A leucine on a helix, standing out among the charged and polar side chains nearby, marks the site considered here on the bacterial XisI protein. The binder is a nanobody, numbered sequentially along its chain rather than by an antibody scheme. All structures and outcomes are computed rather than measured, and real binding may differ.

Target sequence: MDKLEKYRQILVSIVRKHAQYKPSHGKIECLCVCDQESDNYLLMDTGWDKTGRVHAVVFHLRIIDGKICIEWDGTERGITTELLELGVEKDDIILGFIRPEYRQFTDFSVA

Starting nanobody: QVQLQESGGGLVQPGGSLRLSCAASGTIASNDIVGWYRQAPGKERELVASILSADFLLYAESVEGRFTISRDNVKNTLYLQMNSLKPEDTAMYYCRDLDSDSWGQGTQVTVSS

Computed backbone of the complex, before any changes:
């Protein structure tokens, strides 16, 4: 299995893992959105609570040119930790939620 | 929470085989990400093998083709079959349930003539 397919399956597994941890509050669903054609992997909350409409991305991961880009990460522990534990190389992780010019000050890839 | 106990480690000659077992005291959900890690003296703990989903297995490059991870959901047990063992496989081996963030205490594997 090539590296791209390994990364795809890692991202699918992370989305599914986090979906099982999110308790439903009656009218709020936790949706796994995994699209391998575009390589977009999202966990979303959607529904209603007493303040109104709930519609939020919990995290959004992409594969771009063989690297995993974290577009948004609302998890407490951090998606980067989980990626590293599953064998993703630091040079293959892009912190997409950081402005490109500041990425050089992280331990991860700038592009 | 989930408590994990490894067994099956020991001393083996190069080329030999061992089968590690990891028994869980709590329930490991069938879709939990589970795996085996190892740590040699003076080195960082590294991934050996993981079950990412019911049908998808992940192996470190250094063990691919020689090691096989499996689980028995009825017995609530995770296994690592290690064949063609090499001296560089010498390490403490730990099982882990990533969903519960649980580790076992480890079992020593020593490959030496």
């Amino acid at each position: 299995m090539d590296k791209l397919e390994k990364y795809r399956q890692i991202l699918v597994s992370i989305v599914r893992k986090h979906a099982q941890y999110k308790p439903s509050h009656g009218k709020i669903e936790c949706l796994c959105v995994c699209d391998q054609e575009s390589d977009n992997y999202l966990l979303m909350d959607t529904g209603w609570d007493k303040t109104g409409r709930v519609h939020a991305v919990v995290f959004h991961l992409r594969i771009i040119d063989g690297k995993i880009c974290i577009e948004w990460d609302g998890t407490e522990r951090g998606i980067t930790t989980e990626l590293l534990e599953l064998g993703v190389e630091k040079d293959d992780i892009i912190l997409g939620f950081i402005r490109p010019e500041y990425r050089q000050f992280t331990d991860f890839s700038v592009a | 929470q989930v408590q994990l106990q490894e067994s099956g480690g020991g001393l083996v000659q190069p080329g030999g085989s061992l089968r590690l077992s990891c028994a869980a005291s709590g329930t490991i959900a069938s879709n939990d990400i589970v795996g085996w890690y190892r740590q040699a003296p003076g080195k960082e703990r590294e991934l050996v093998a993981s079950i990412l989903s019911a049908d998808f297995l992940l192996y470190a490059e250094s063990v691919e083709g020689r090691f096989t991870i499996s689980r028995d959901n009825v017995k609530n047990t995770l296994y690592l079959q290690m064949n063609s063992l090499k001296p560089e496989d010498t390490a403490m081996y730990y099982c882990r349930d990533l969903d519960s963030d649980s580790w076992g205490q480890g079992t020593q594997v020593t490959v030496s003539s």

Each step makes one replacement in the incumbent, the best design so far. The starting nanobody has no reliable predicted placement on the target.

## Step 1: Ala29 to Ser

Binder Ala29, in CDR1, has no assignable contacts. With Ala29 to Ser, which adds a hydroxyl, the predicted association seems to hold. The placement remains uncertain, and the starting design stays.

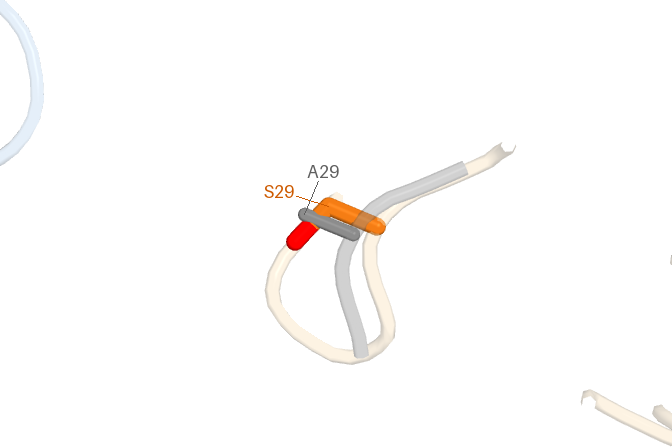
Ala29 to Ser, with the old side chain gray and the new one orange; target residues, blue in other close-ups, are too distant to be drawn. Only one of the repeated predictions is pictured each time, with dashes for its possible hydrogen bonds; the description keeps to bonds found in a majority of the models.

## Step 2: Leu52 to Ile

Binder Leu52 lies in CDR2, its partners as yet unknown. Leu52 to Ile, which moves the side-chain branch nearer the backbone, likely disfavors complex formation in the prediction. No dependable structure explains why, and the replacement is dropped.

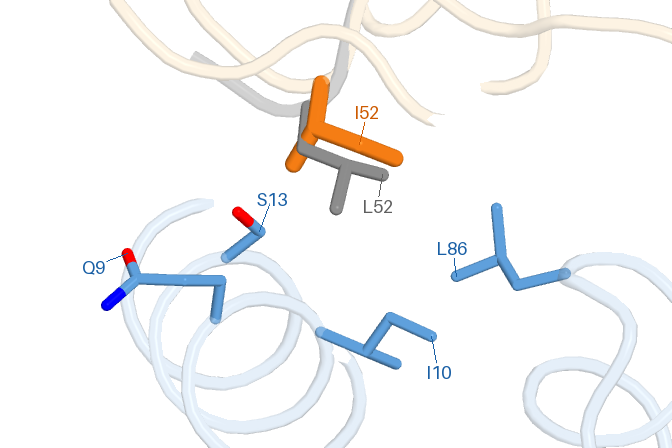
Leu52 to Ile, with target Gln9, Ile10, Ser13 and Leu86.

## Step 3: Leu58 to Val

Binder Leu58, also in CDR2 and without defined contacts, is shortened by one carbon. The computed verdict on Leu58 to Val is reduced binding. The variant cannot be placed with confidence, so the cause stays open.

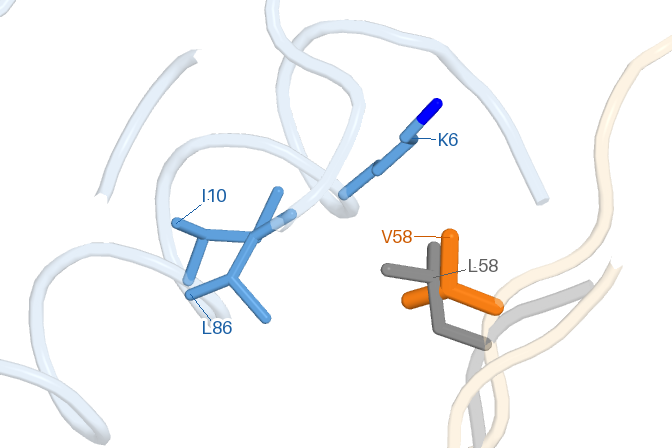
Leu58 to Val, with target Lys6, Ile10 and Leu86.

## Step 4: Leu58 to Tyr

The same binder leucine gives way to a large aromatic side chain. With Leu58 to Tyr in place, the binder is predicted to underperform the incumbent. Again there are no trustworthy contacts to interpret, and leucine stays.

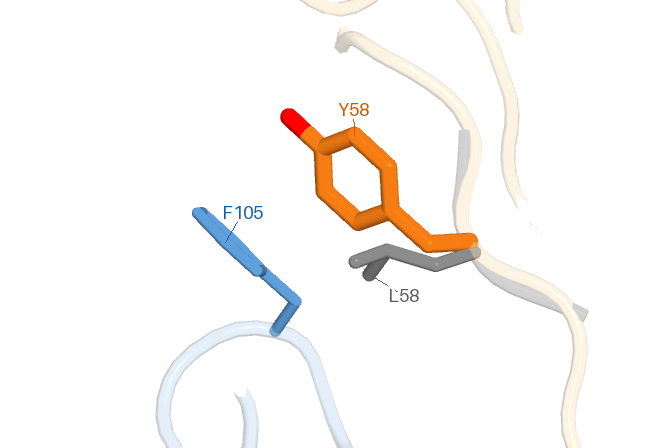
Leu58 to Tyr, with the old binder laid onto the new pose and target Phe105 drawn.

## Step 5: Leu98 to Asp

Binder Leu98, in CDR3, has no established partners. With Leu98 to Asp, which trades a hydrocarbon for a negative charge, the modelled association seems to deteriorate. The complex is too uncertain to supply a reason, and the starting design remains the incumbent.

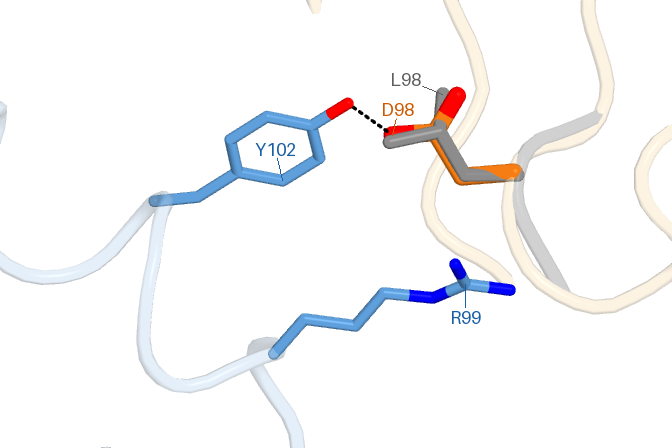
Leu98 to Asp, with the old binder laid onto the new pose and target Arg99 and Tyr102 drawn.

## Step 6: Asp99 to Asn

Binder Asp99, in CDR3 and likewise without known contacts, loses its charge but keeps its shape. Asp99 to Asn is predicted to favor complex formation and is carried forward.

The nanobody now takes a defined position, with Asn99 resting against target Lys17 and Tyr21 and hydrogen bonding to the tyrosine. A neutral amide can donate as well as accept hydrogen bonds and sheds water more easily than a carboxylate, which may explain the gain.

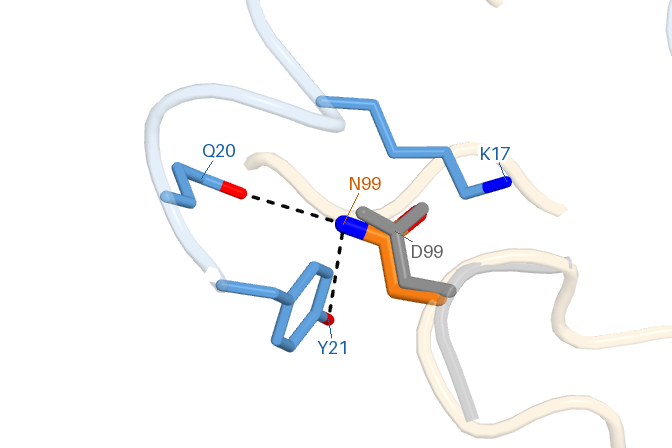
Asp99 to Asn, with target Lys17, Gln20 and Tyr21.

## Step 7: Phe56 to Leu

In the new incumbent, Phe56 of CDR2 lies against target Met1 and Gln9. The predicted verdict on Phe56 to Leu is greatly reduced binding. The defined placement is lost, perhaps because leucine cannot match the broad, flat surface that the ring offers the target's N-terminal region.

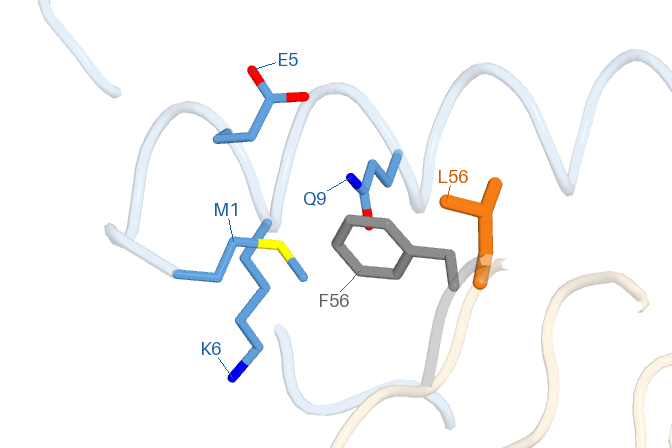
Phe56 to Leu, with target Met1, Glu5, Lys6 and Gln9.

## Step 8: Leu98 to Pro

Binder Leu98 touches target Leu86, the helical leucine that marks the site. With Leu98 to Pro in place, the binder is expected to fall short of the incumbent. No reliable arrangement emerges. Proline may both withdraw the hydrophobic contact and constrain the CDR3 backbone.

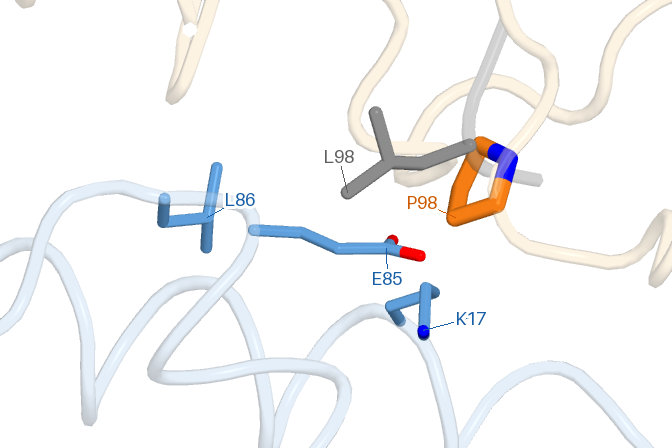
Leu98 to Pro, with target Lys17, Glu85 and Leu86.

## Step 9: Phe56 to Tyr

Binder Phe56, which meets target Met1 and Gln9, gains a hydroxyl. With Phe56 to Tyr, the computed association seems to hold. Tyr56 keeps the contact with target Gln9, though not Met1. Set beside the leucine result, this suggests that the aromatic ring is what matters. The incumbent keeps phenylalanine.

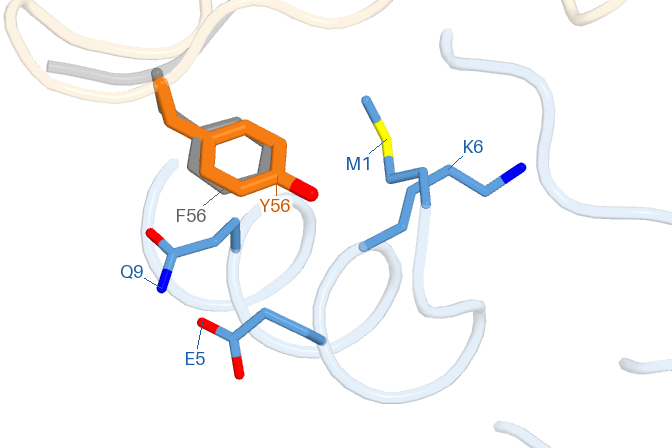
Phe56 to Tyr, with target Met1, Glu5, Lys6 and Gln9.

## Step 10: Leu58 to Ile

Binder Leu58 now sits against target Lys6 and Ile10, one helical turn apart. Leu58 to Ile likely leaves modelled complex formation about unchanged and is not adopted. Ile58 retains target Lys6 but loses Ile10, so a hydrophobic side chain of equal size seems able to serve without reproducing every contact.

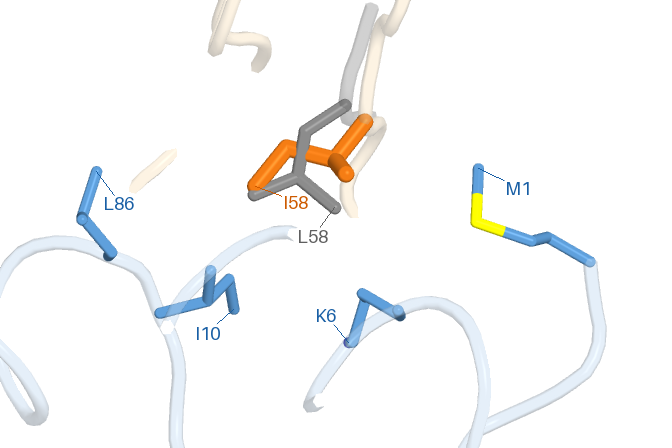
Leu58 to Ile, with target Met1, Lys6, Ile10 and Leu86.

## Step 11: Leu98 to Phe

Binder Leu98, in contact with target Leu86, becomes aromatic. The verdict on Leu98 to Phe is essentially unchanged predicted binding. Phe98 reaches target Glu85 as well as Leu86, implying room for a larger side chain, but the added contact brings no evident benefit. The incumbent stands.

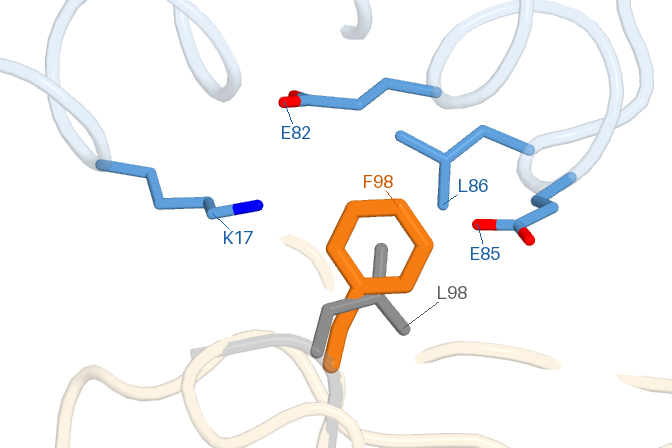
Leu98 to Phe, with target Lys17, Glu82, Glu85 and Leu86.

## Step 12: Leu52 to Asn

Binder Leu52 spans the site, touching target Gln9, Ile10 and Ser13 on one helix and Leu86 on another. With Leu52 to Asn in place, the binder is predicted to underperform the incumbent by a wide margin. It has no dependable placement, probably because a polar amide is a poor partner for target Ile10 and Leu86. The earlier loss with isoleucine hints that shape also matters.

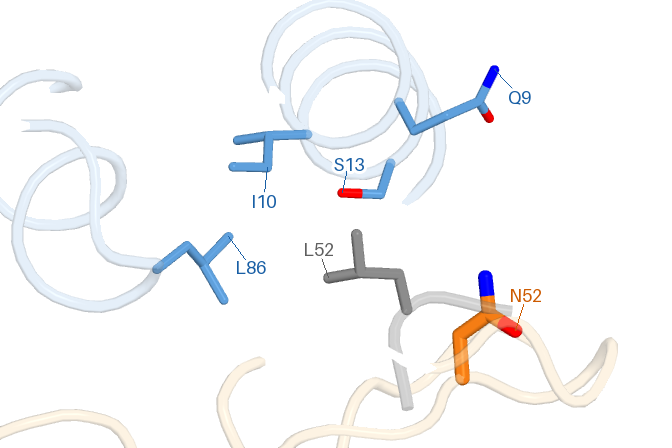
Leu52 to Asn, laid onto the earlier design's pose, with target Gln9, Ile10, Ser13 and Leu86.

## Step 13: Arg96 to His

Binder Arg96, in CDR3, forms a salt bridge with target Glu85. With Arg96 to His, the predicted association seems to deteriorate sharply, and the placement becomes uncertain. Histidine is shorter and mostly uncharged at neutral pH, so it presumably cannot sustain the bridge.

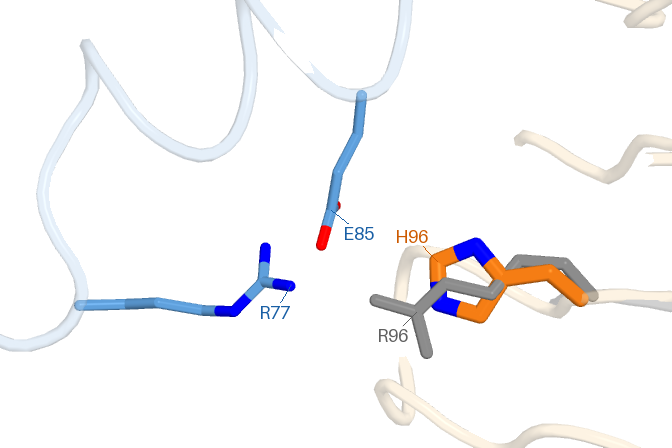
Arg96 to His, with target Arg77 and Glu85.

## Step 14: Leu58 to Asn

Binder Leu58, lying on target Lys6 and Ile10, becomes polar. Leu58 to Asn is expected to disfavor complex formation strongly, and no credible pose remains. With isoleucine tolerated, and valine and tyrosine unfavorable in the starting design, the position appears to need a medium-sized aliphatic side chain.

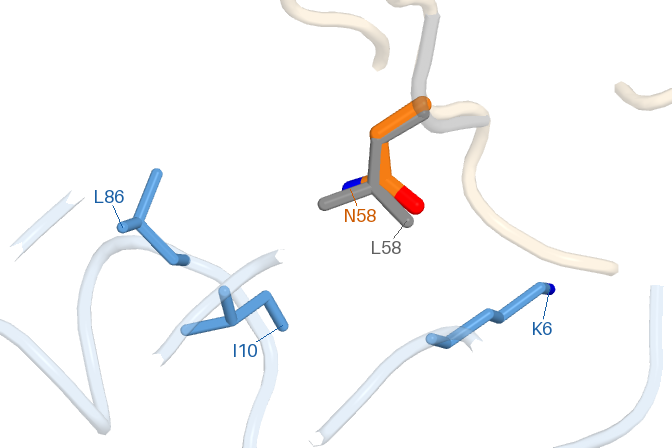
Leu58 to Asn, laid onto the earlier design's pose, with target Lys6, Ile10 and Leu86.

## Step 15: Ser50 to Tyr

Binder Ser50, in CDR2, only grazes target Leu86. The computed verdict on Ser50 to Tyr is much weaker binding, and serine stays. The variant cannot be positioned reliably. A light contact need not mean free space, and the bulky ring may hold the two surfaces apart.

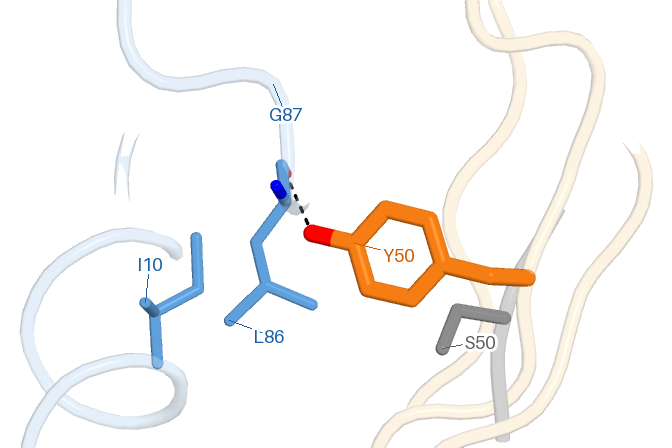
Ser50 to Tyr, with target Ile10, Leu86 and Gly87.

## Step 16: Leu98 to Met

Binder Leu98, against target Leu86, gives way to a longer, unbranched side chain. With Leu98 to Met in place, the binder is predicted to outperform the incumbent and takes its place.

Met98 keeps target Leu86 and extends along the helix to Glu82 and Glu85. Its flexible, nonpolar chain may follow this surface better than branched leucine or rigid phenylalanine, without the charge of aspartate or the backbone constraint of proline.

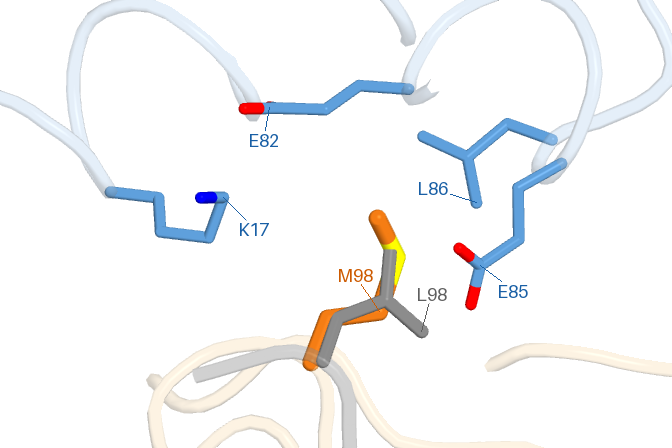
Leu98 to Met, with target Lys17, Glu82, Glu85 and Leu86.

## Step 17: Asn31 to Asp

Binder Asn31, in CDR1, makes marginal contact with target Gln20. With Asn31 to Asp, the modelled association seems to improve, and the replacement is kept. Asp31 forms a hydrogen bond to target Gln20, plausibly because a carboxylate is a stronger acceptor than the amide it replaces.

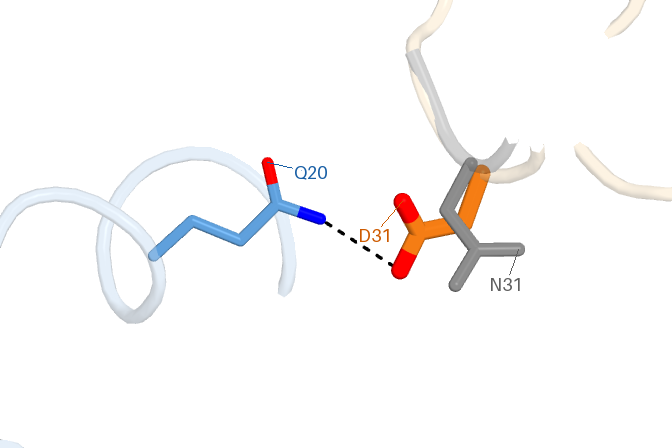
Asn31 to Asp, with target Gln20.

## The final design

The best design overall combines Asp99 to Asn, Leu98 to Met and Asn31 to Asp. Its predicted binding is far better than that of the starting nanobody, although confidence in the modelled interface is only moderate.

Final nanobody: QVQLQESGGGLVQPGGSLRLSCAASGTIASDDIVGWYRQAPGKERELVASILSADFLLYAESVEGRFTISRDNVKNTLYLQMNSLKPEDTAMYYCRDMNSDSWGQGTQVTVSS

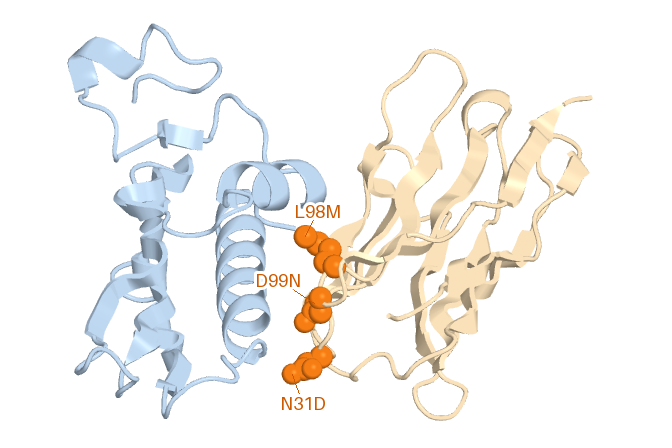
The whole final complex, with the target pale blue, the binder pale orange and the side chains that differ from the start as orange spheres.

## What the target wants from a binder

The predictions favor a hydrophobic patch laid across the target helices bearing Ile10 and Leu86. On the binder, this means leucine at 52, an aromatic ring at 56, leucine or isoleucine at 58 and methionine at 98, with a small residue apparently needed at 50. Binder Ile33 also meets target Ser13 and Lys17, while in the framework Leu47 touches target Leu86 and Tyr37 hydrogen bonds to the backbone of target Glu85. No step tests these supporting positions.

Around the patch, the predictions favor specific polar pairs. Binder Arg96 bridges to target Glu85 despite lying near the like charge of target Arg77, which itself pairs with the untested binder Asp101. Binder Asp31 and Asn99 both hydrogen bond to target Gln20 in the final model, where Asn99 keeps target Lys17 but no longer meets Tyr21. An acid is preferred at 31 and an amide at 99, so charge is best judged position by position.

The predictions argue against asparagine at binder positions 52 and 58, losing the ring at 56, adding bulk at 50 and giving up the arginine at 96, all of which bring large losses. Isoleucine at 52, valine or tyrosine at 58, and aspartate or proline at 98 are also disfavored.